A proline on a helix of L-methionine sulfoximine/L-methionine sulfone acetyltransferase, from Pseudomonas paraeruginosa, marks the site studied here. Around it lie small and hydrophobic residues, a neighboring helix bearing an aspartate, and a loop bearing a glutamate. The binder is a helical miniprotein of 63 residues.

Target sequence: MSASIRDAGVADLPGILAIYNDAVGNTTAIWNETPVDLANRQAWFDARARQGYPILVASDAAGEVLGYASYGDWRPFEGFRGTVEHSVYVRDDQRGKGLGVQLLQALIERARAQGLHVMVAAIESGNAASIGLHRRLGFEISGQMPQVGQKFGRWLDLTFMQLNLDPTRSAP

Starting binder: SDDDFDTPEDRKKLQRLEDWLIAKGAITPAQLKRAKKAARKMGLTSKEFYKFLLYVKKSEEAA

Predicted structure:
């Protein structure tokens, strides 16, 4: 089954919600424990559109959402305006097929085209697969924050990684 | 829980909205089928799905 990467439309939101809520219930990719509703994802979609940030989906030939990715502001202060934090989610039954790499590569290209300087990844430290994927794409570890989160009755460590999207560009 | 969006009038309202969205190209029949499948899998009520389709309509009108 081949997949393509495209911009999300509003019709994709039920599929995106299903992936998001699965990650909430079953993984440490999202450190929330309560599923959200369609209105939550609608507001998120609208906010990304207002900010001019993309939402990308990986879809099969029938248009079914297999994964999605986006980025938003890393921190709310003006000095961070060139820095975004991304999220990438692949549907449970589609992992291990390279979709995460494809989504993140496409997202990096969109961030470069938009003139952004740094992309940040915040990864649960036990997720060696994600850390390895990010290293393969040029991200480097910037720091670790032990026990700053919790889920499933245990403390979670956070690893920050970052990619400099335009390493030769001087500060504007 | 299921709410009060299941009368014959409610079903007609939903169908008319679906038809309108398809006619405008705001959603294809295939997209609608997939959205219904995802909504059913997550246990969304008919009223919640109707509200989603109203959001799709609003998004089309804003484009």
């Amino acid at each position: 089954m081949s997949a393509s990467i495209r911009d999300a439309g509003v019709a994709d939101l039920p599929g995106i919600l299903a992936i998001y809520n699965d990650a909430v219930g079953n993984t440490t990719a999202i450190w929330n424990e309560t599923p959200v509703d369609l209105a939550n994802r609608q507001a998120w979609f609208d906010a990304r559109a207002r900010q001019g940030y993309p939402i990308l989906v990986a879809s099969d030939a029938a248009g079914e959402v297999l994964g999605y990715a986006s980025y938003g502001d890393w921190r709310p202060f003006e000095g961070f305006r060139g820095t975004v934090e991304h999220s990438v989610y692949v549907r449970d039954d589609q992992r291990g097929k390279g979709l995460g790499v494809q989504l993140l590569q496409a997202l990096i290209e969109r961030a470069r085209a938009q003139g952004l300087h740094v992309m940040v990844a915040a990864i649960e430290s036990g997720n060696a697969a994600s850390i390895g994927l990010h290293r393969r794409l040029g991200f480097e570890i910037s720091g670790q924050m032990p026990q700053v989160g919790q889920k499933f009755g245990r403390w979670l460590d956070l690893t920050f990684m970052q990619l400099n999207l335009d390493p030769t560009r001087s500060a504007p | 829980s299921d709410d009060d969006f299941d009368t014959p009038e409610d079903r007609k309202k939903l169908q008319r909205l679906e038809d309108w969205l398809i006619a405008k190209g705001a959603i294809t029949p295939a997209q609608l089928k997939r959205a219904k499948k995802a909504a059913r899998k997550m246990g969304l009520t008919s009223k919640e799905f109707y509200k989603f389709l109203l959001y799709v309509k609003k998004s089309e009108e804003a484009a």

All structures and outcomes here are computed predictions, not measured results. Each round of this computational design run makes replacements in the working design, the best so far, and is judged against it.

## Round 1: Arg34 and Met42

Problem: What do R34E and M42H do in the binder's second helix?

Solution: The score is essentially unchanged, so neither is kept. Glu34 loses the arginine's hydrogen bonds to the backbone of target Ala62 and Gly63, and sits near the target's like-charged Glu64. His42 hydrogen-bonds to target Asn21. The binder shifts and forms other hydrogen bonds, which may offset the losses.

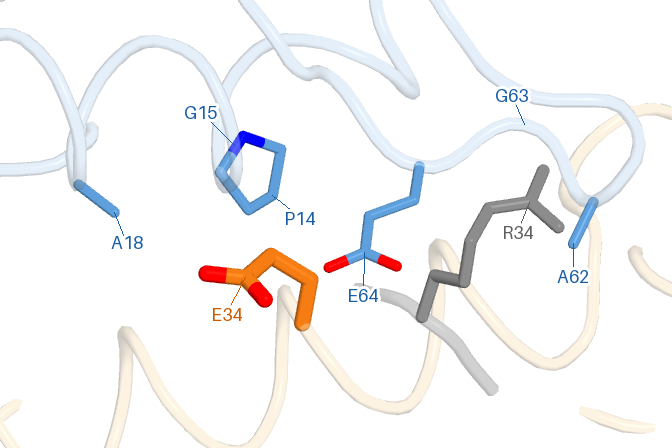
R34E beside target Pro14, Gly15 and Ala62 to Glu64, with the old side chain gray, the new orange and the target blue. In every panel, a dashed line is a polar contact in that particular model; only those that persist from model to model count as bonds in the text.

## Round 2: Ala35, Tyr55 and Ser59

Problem: How does A35Q fare with Y55H and S59V in the third helix?

Solution: The calculation strongly disfavors the set. Binder Tyr55 normally lies against target Val10, Leu13 and Gln42 and hydrogen-bonds to Asp46. A shorter histidine may not span that patch, but the variant cannot be placed reliably, and no replacement can be singled out.

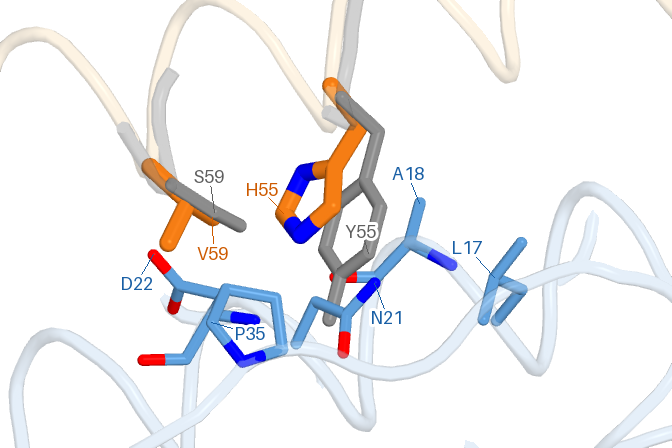
Y55H and S59V near target Leu17, Ala18, Asn21, Asp22 and Pro35, with the earlier binder overlaid on the new pose.

## Round 3: Ala35

Problem: What follows from A35Y alone?

Solution: It is expected to reduce affinity. The binder's small Ala35 rests against target Pro14. A rigid aromatic ring may not fit there, though the variant's position is uncertain.

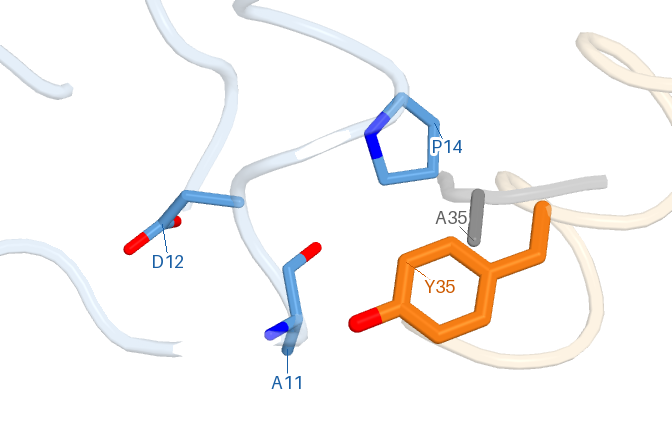
A35Y with target Ala11, Asp12 and Pro14.

## Round 4: Met42, Phe52 and Tyr55

Problem: What is the joint effect of M42F, F52I and Y55T?

Solution: The variant is far inferior by the score. In the working design, Met42 and Phe52 both touch target Pro14, while Tyr55 reaches target Asp46. Removing both third-helix rings plausibly strips away packing, but no dependable model of the complex confirms this.

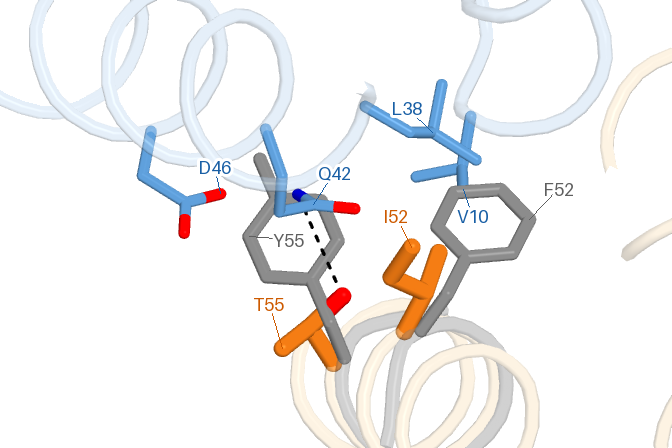
Y55T and F52I near target Val10, Leu38, Gln42 and Asp46, with the earlier binder overlaid on the new pose.

## Round 5: Ala35

Problem: How does A35M compare with the working design?

Solution: The predicted effect is neutral, and alanine stays. Met35 touches target Ala11 as well as Pro14, while binder Ile27 loses Ala11. Methionine's flexibility may let it fit where tyrosine does not.

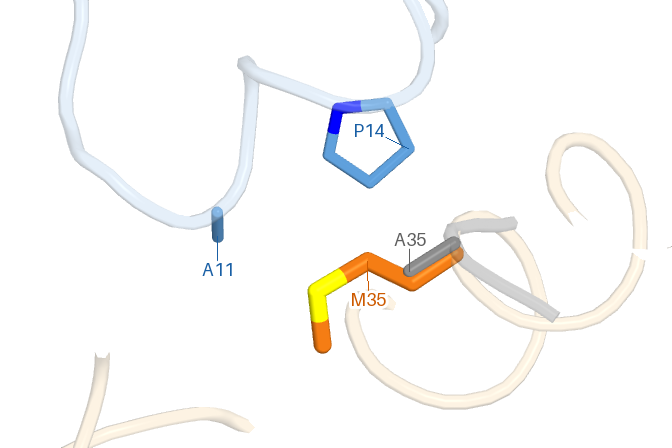
A35M with target Ala11 and Pro14.

## Round 6: Ala35 and Tyr55

Problem: What happens when A35W accompanies Y55E?

Solution: The predicted effect is strongly negative, and no trustworthy pose emerges. Tryptophan may crowd target Pro14, while glutamate swaps a packing ring for a charge that could repel target Asp46. Either could be responsible.

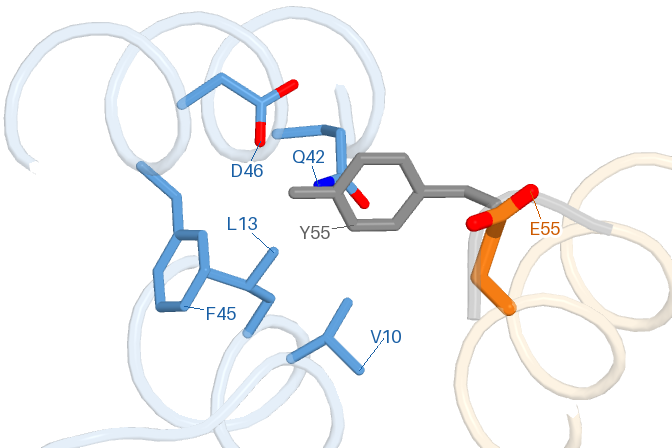
Y55E with target Val10, Leu13, Gln42, Phe45 and Asp46.

## Round 7: Ile27

Problem: What does I27L do in the loop before the binder's second helix?

Solution: The calculation has no clear preference, so isoleucine remains. Both isomers pack against target Ala11, suggesting that branching matters little here.

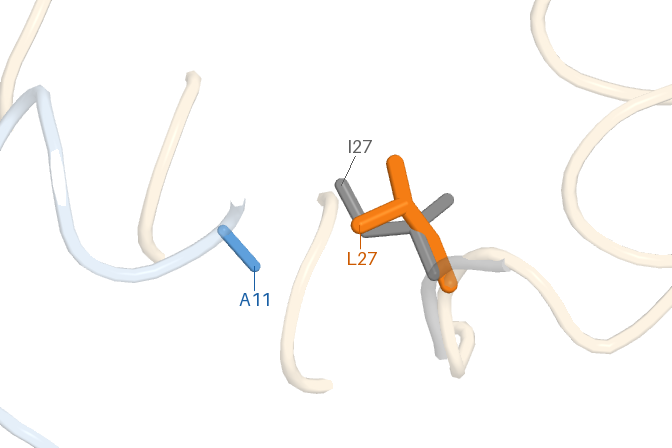
I27L with target Ala11.

## Round 8: Ala38

Problem: How does A38F fare in the second helix?

Solution: It is disfavored by the calculation. Like Ala35, binder Ala38 sits against target Pro14. The new arrangement is uncertain, but a ring could prevent the helices from approaching closely.

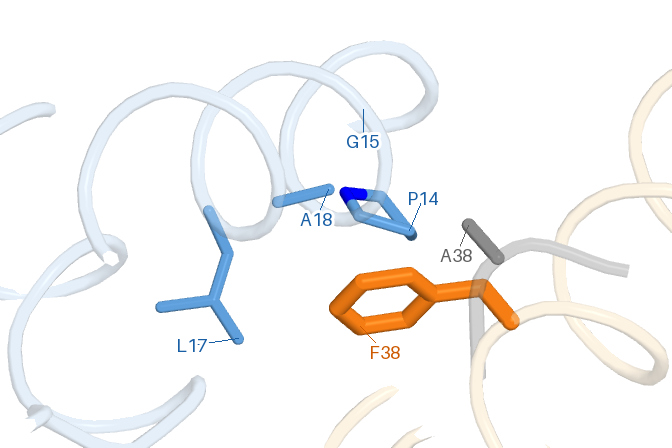
A38F with target Pro14, Gly15, Leu17 and Ala18.

## Round 9: Arg34

Problem: What comes of R34N?

Solution: It is far superior by the score and enters the working design. Asn34 retains a hydrogen bond to the backbone of target Ala62 and contact with Glu64, but gives up Gly63. Binder Lys37 now reaches target Glu64, and binder Phe52 reaches target Ala11. The compact amide may let the whole binder settle more snugly.

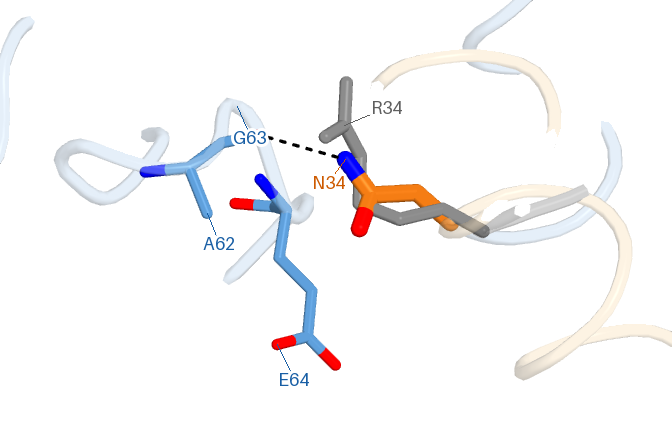
R34N with target Ala62, Gly63 and Glu64.

## Round 10: Ala30 and Met42

Problem: What do A30Q and M42A do at opposite ends of the second helix?

Solution: The predicted effect is slightly positive, and both are carried forward. Gln30 packs against target Ala62, which alanine only grazes. Ala42 loses target Pro14 but keeps Leu17 and Ala18. The added loop contact may explain the gain, though neither replacement is tested alone.

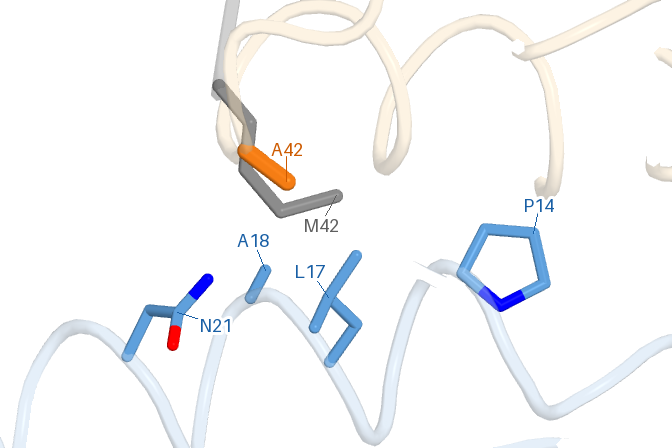
M42A with target Pro14, Leu17, Ala18 and Asn21.

## Round 11: Phe52

Problem: How does F52W fare in the third helix?

Solution: Predicted affinity holds level, and phenylalanine stays. Trp52 preserves packing against target Ala11, Pro14 and Leu38, and hydrogen-bonds to the backbone of Val10. Binder Ile27 loses target Ala11, so gains and losses may cancel.

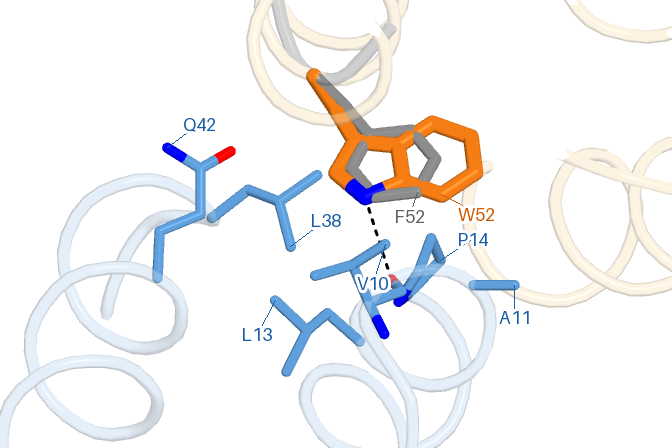
F52W with target Val10, Ala11, Pro14 and Leu38.

## Round 12: Ala42, Ser59 and Glu60

Problem: What results from combining A42V, S59H and E60Y?

Solution: The combination is expected to enhance affinity, and all three join the working design. His59 keeps serine's contact with target Val10, adds Phe45 and hydrogen-bonds to Asp46. Val42 still meets target Leu17 and Ala18, and binder position 60 has no lasting contact before or after. His59 is thus the likeliest contributor, though it is not isolated.

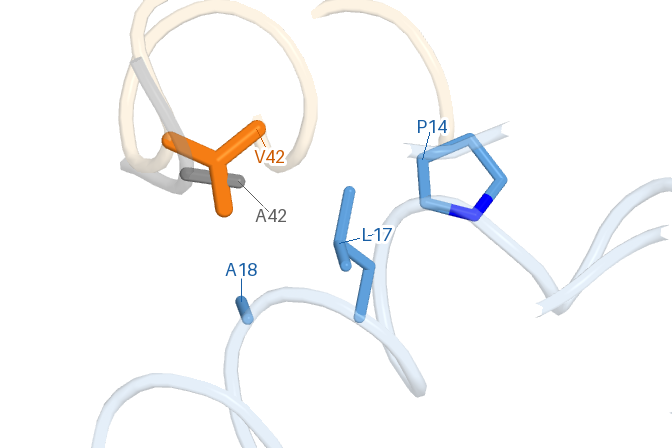
A42V with target Pro14, Leu17 and Ala18.

## Round 13: Ala35 and Lys37

Problem: How do A35I and K37L fare together in the second helix?

Solution: The pair is inferior by the score. Ile35 packs more fully against target Ala11 and Pro14, but Leu37 cannot form lysine's salt bridge to target Glu64, and binder Asn34 loses that residue too. Loosening this loop contact may outweigh the added packing.

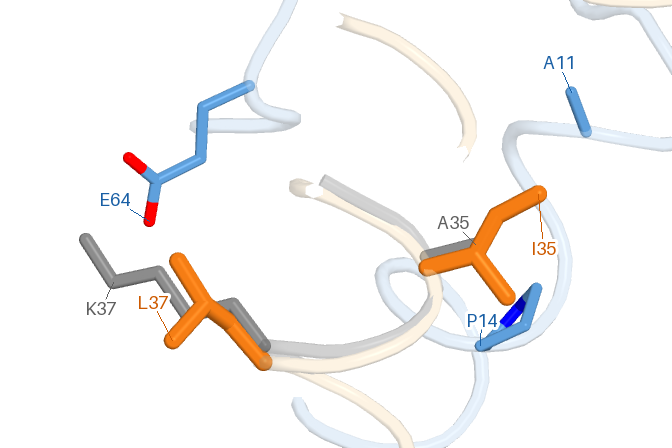
A35I and K37L with target Ala11, Pro14 and Glu64.

## Round 14: Asp4, Val42 and His59

Problem: What is the effect of D4K, near the binder's amino terminus, with V42A and H59K?

Solution: The score barely moves, and none is adopted. Lys59 gives up target Phe45 but forms a salt bridge with Asp46, perhaps an even trade. Ala42 keeps valine's partners, and neither residue at binder position 4 engages the target steadily.

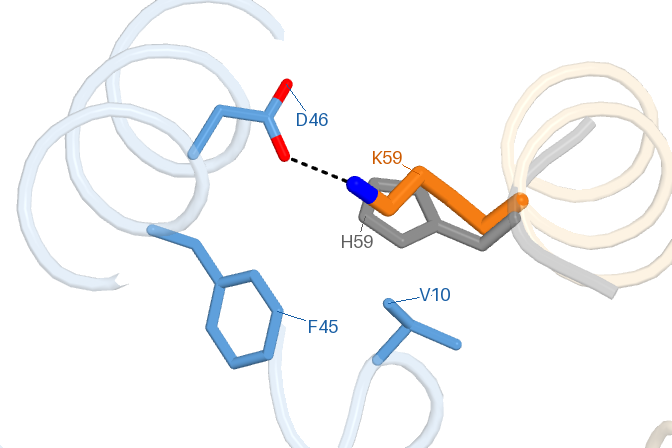
H59K with target Val10, Phe45 and Asp46.

## Round 15: Ala35, Lys37 and His59

Problem: What do A35V, K37N and H59N produce?

Solution: The predicted effect is negative. Val35 touches target Ala11, but Asn37 loses the salt bridge to target Glu64, and Asn59 reaches neither target Phe45 nor Asp46. Releasing both acidic residues is a plausible cause.

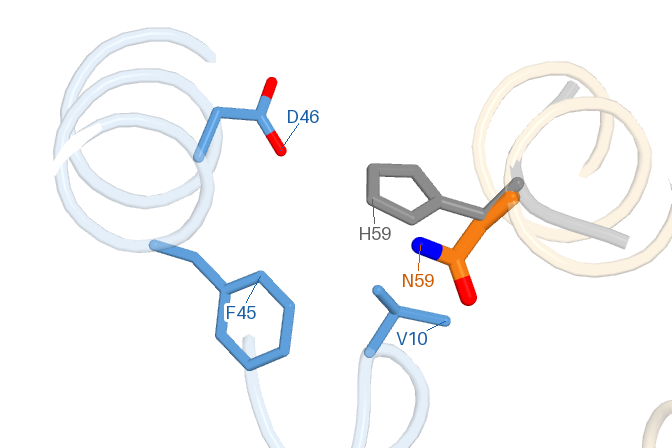
H59N with target Val10, Phe45 and Asp46.

## Round 16: His59

Problem: What does H59K do by itself?

Solution: The calculation rates it about equal, so histidine stays. Lys59 again touches target Val10 and pairs with Asp46. Reaching that carboxylate may matter more than touching target Phe45.

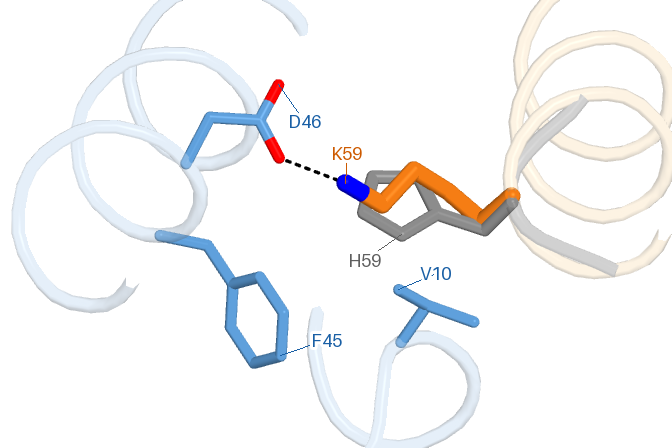
H59K beside target Val10, Phe45 and Asp46.

## Round 17: Asp2 and Val42

Problem: How does D2N, in the binder's opening loop, fare with V42A?

Solution: Little change in affinity is expected, and neither is kept. Binder position 2 makes no persistent contact, and Ala42 still meets target Leu17 and Ala18. Valine's extra bulk appears dispensable.

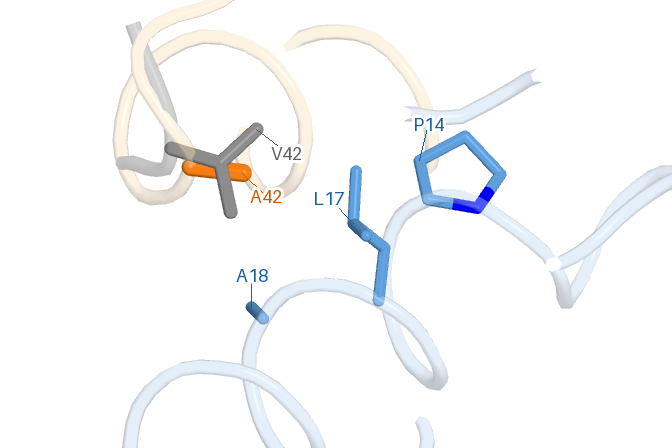
V42A with target Pro14, Leu17 and Ala18.

## Round 18: Val42, His59 and Glu61

Problem: What happens when V42A and H59K accompany E61L in the third helix?

Solution: The designs are comparable by the score, so the working design stands. Ala42 retains target Leu17 and Ala18, and Lys59 pairs with target Asp46. Leu61, like the glutamate it replaces, finds no stable partner on the target.

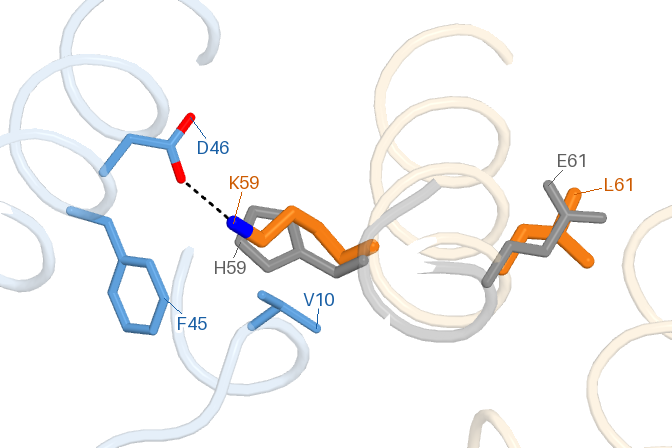
H59K and E61L with target Val10, Phe45 and Asp46.

## What this target wants

The best design overall comes from round 12. It carries A30Q, R34N, M42V, S59H and E60Y, is far superior to the start by the score, and has a confidently predicted interface.

Final binder: SDDDFDTPEDRKKLQRLEDWLIAKGAITPQQLKNAKKAARKVGLTSKEFYKFLLYVKKHYEAA

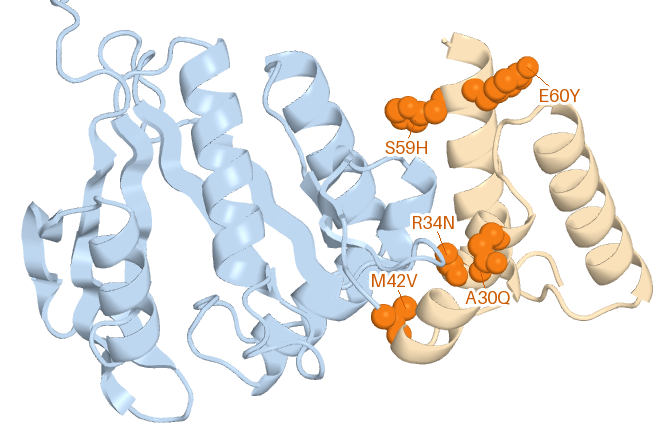
The final complex, with the target pale blue, the binder pale orange and side chains that differ from the start as orange spheres.

On the binder's third helix, the predictions favor aromatic packing: phenylalanine or tryptophan at 52 against target Pro14 and Leu38, and Tyr55 stretching from target Val10 to Asp46. Every variant lacking Tyr55 is strongly disfavored, although each carries other replacements. Position 59 appears to suit histidine or lysine, both able to reach target Asp46.

On the second helix, the clearest predicted gain is Asn34, a short hydrogen-bond donor to the backbone of target Ala62. Keeping Lys37 opposite target Glu64 also seems favored, and alanine or valine suffices at 42 against target Leu17 and Ala18. The predictions argue against aromatic rings at binder positions 35 and 38, where alanine appears to leave room for the target's Pro14.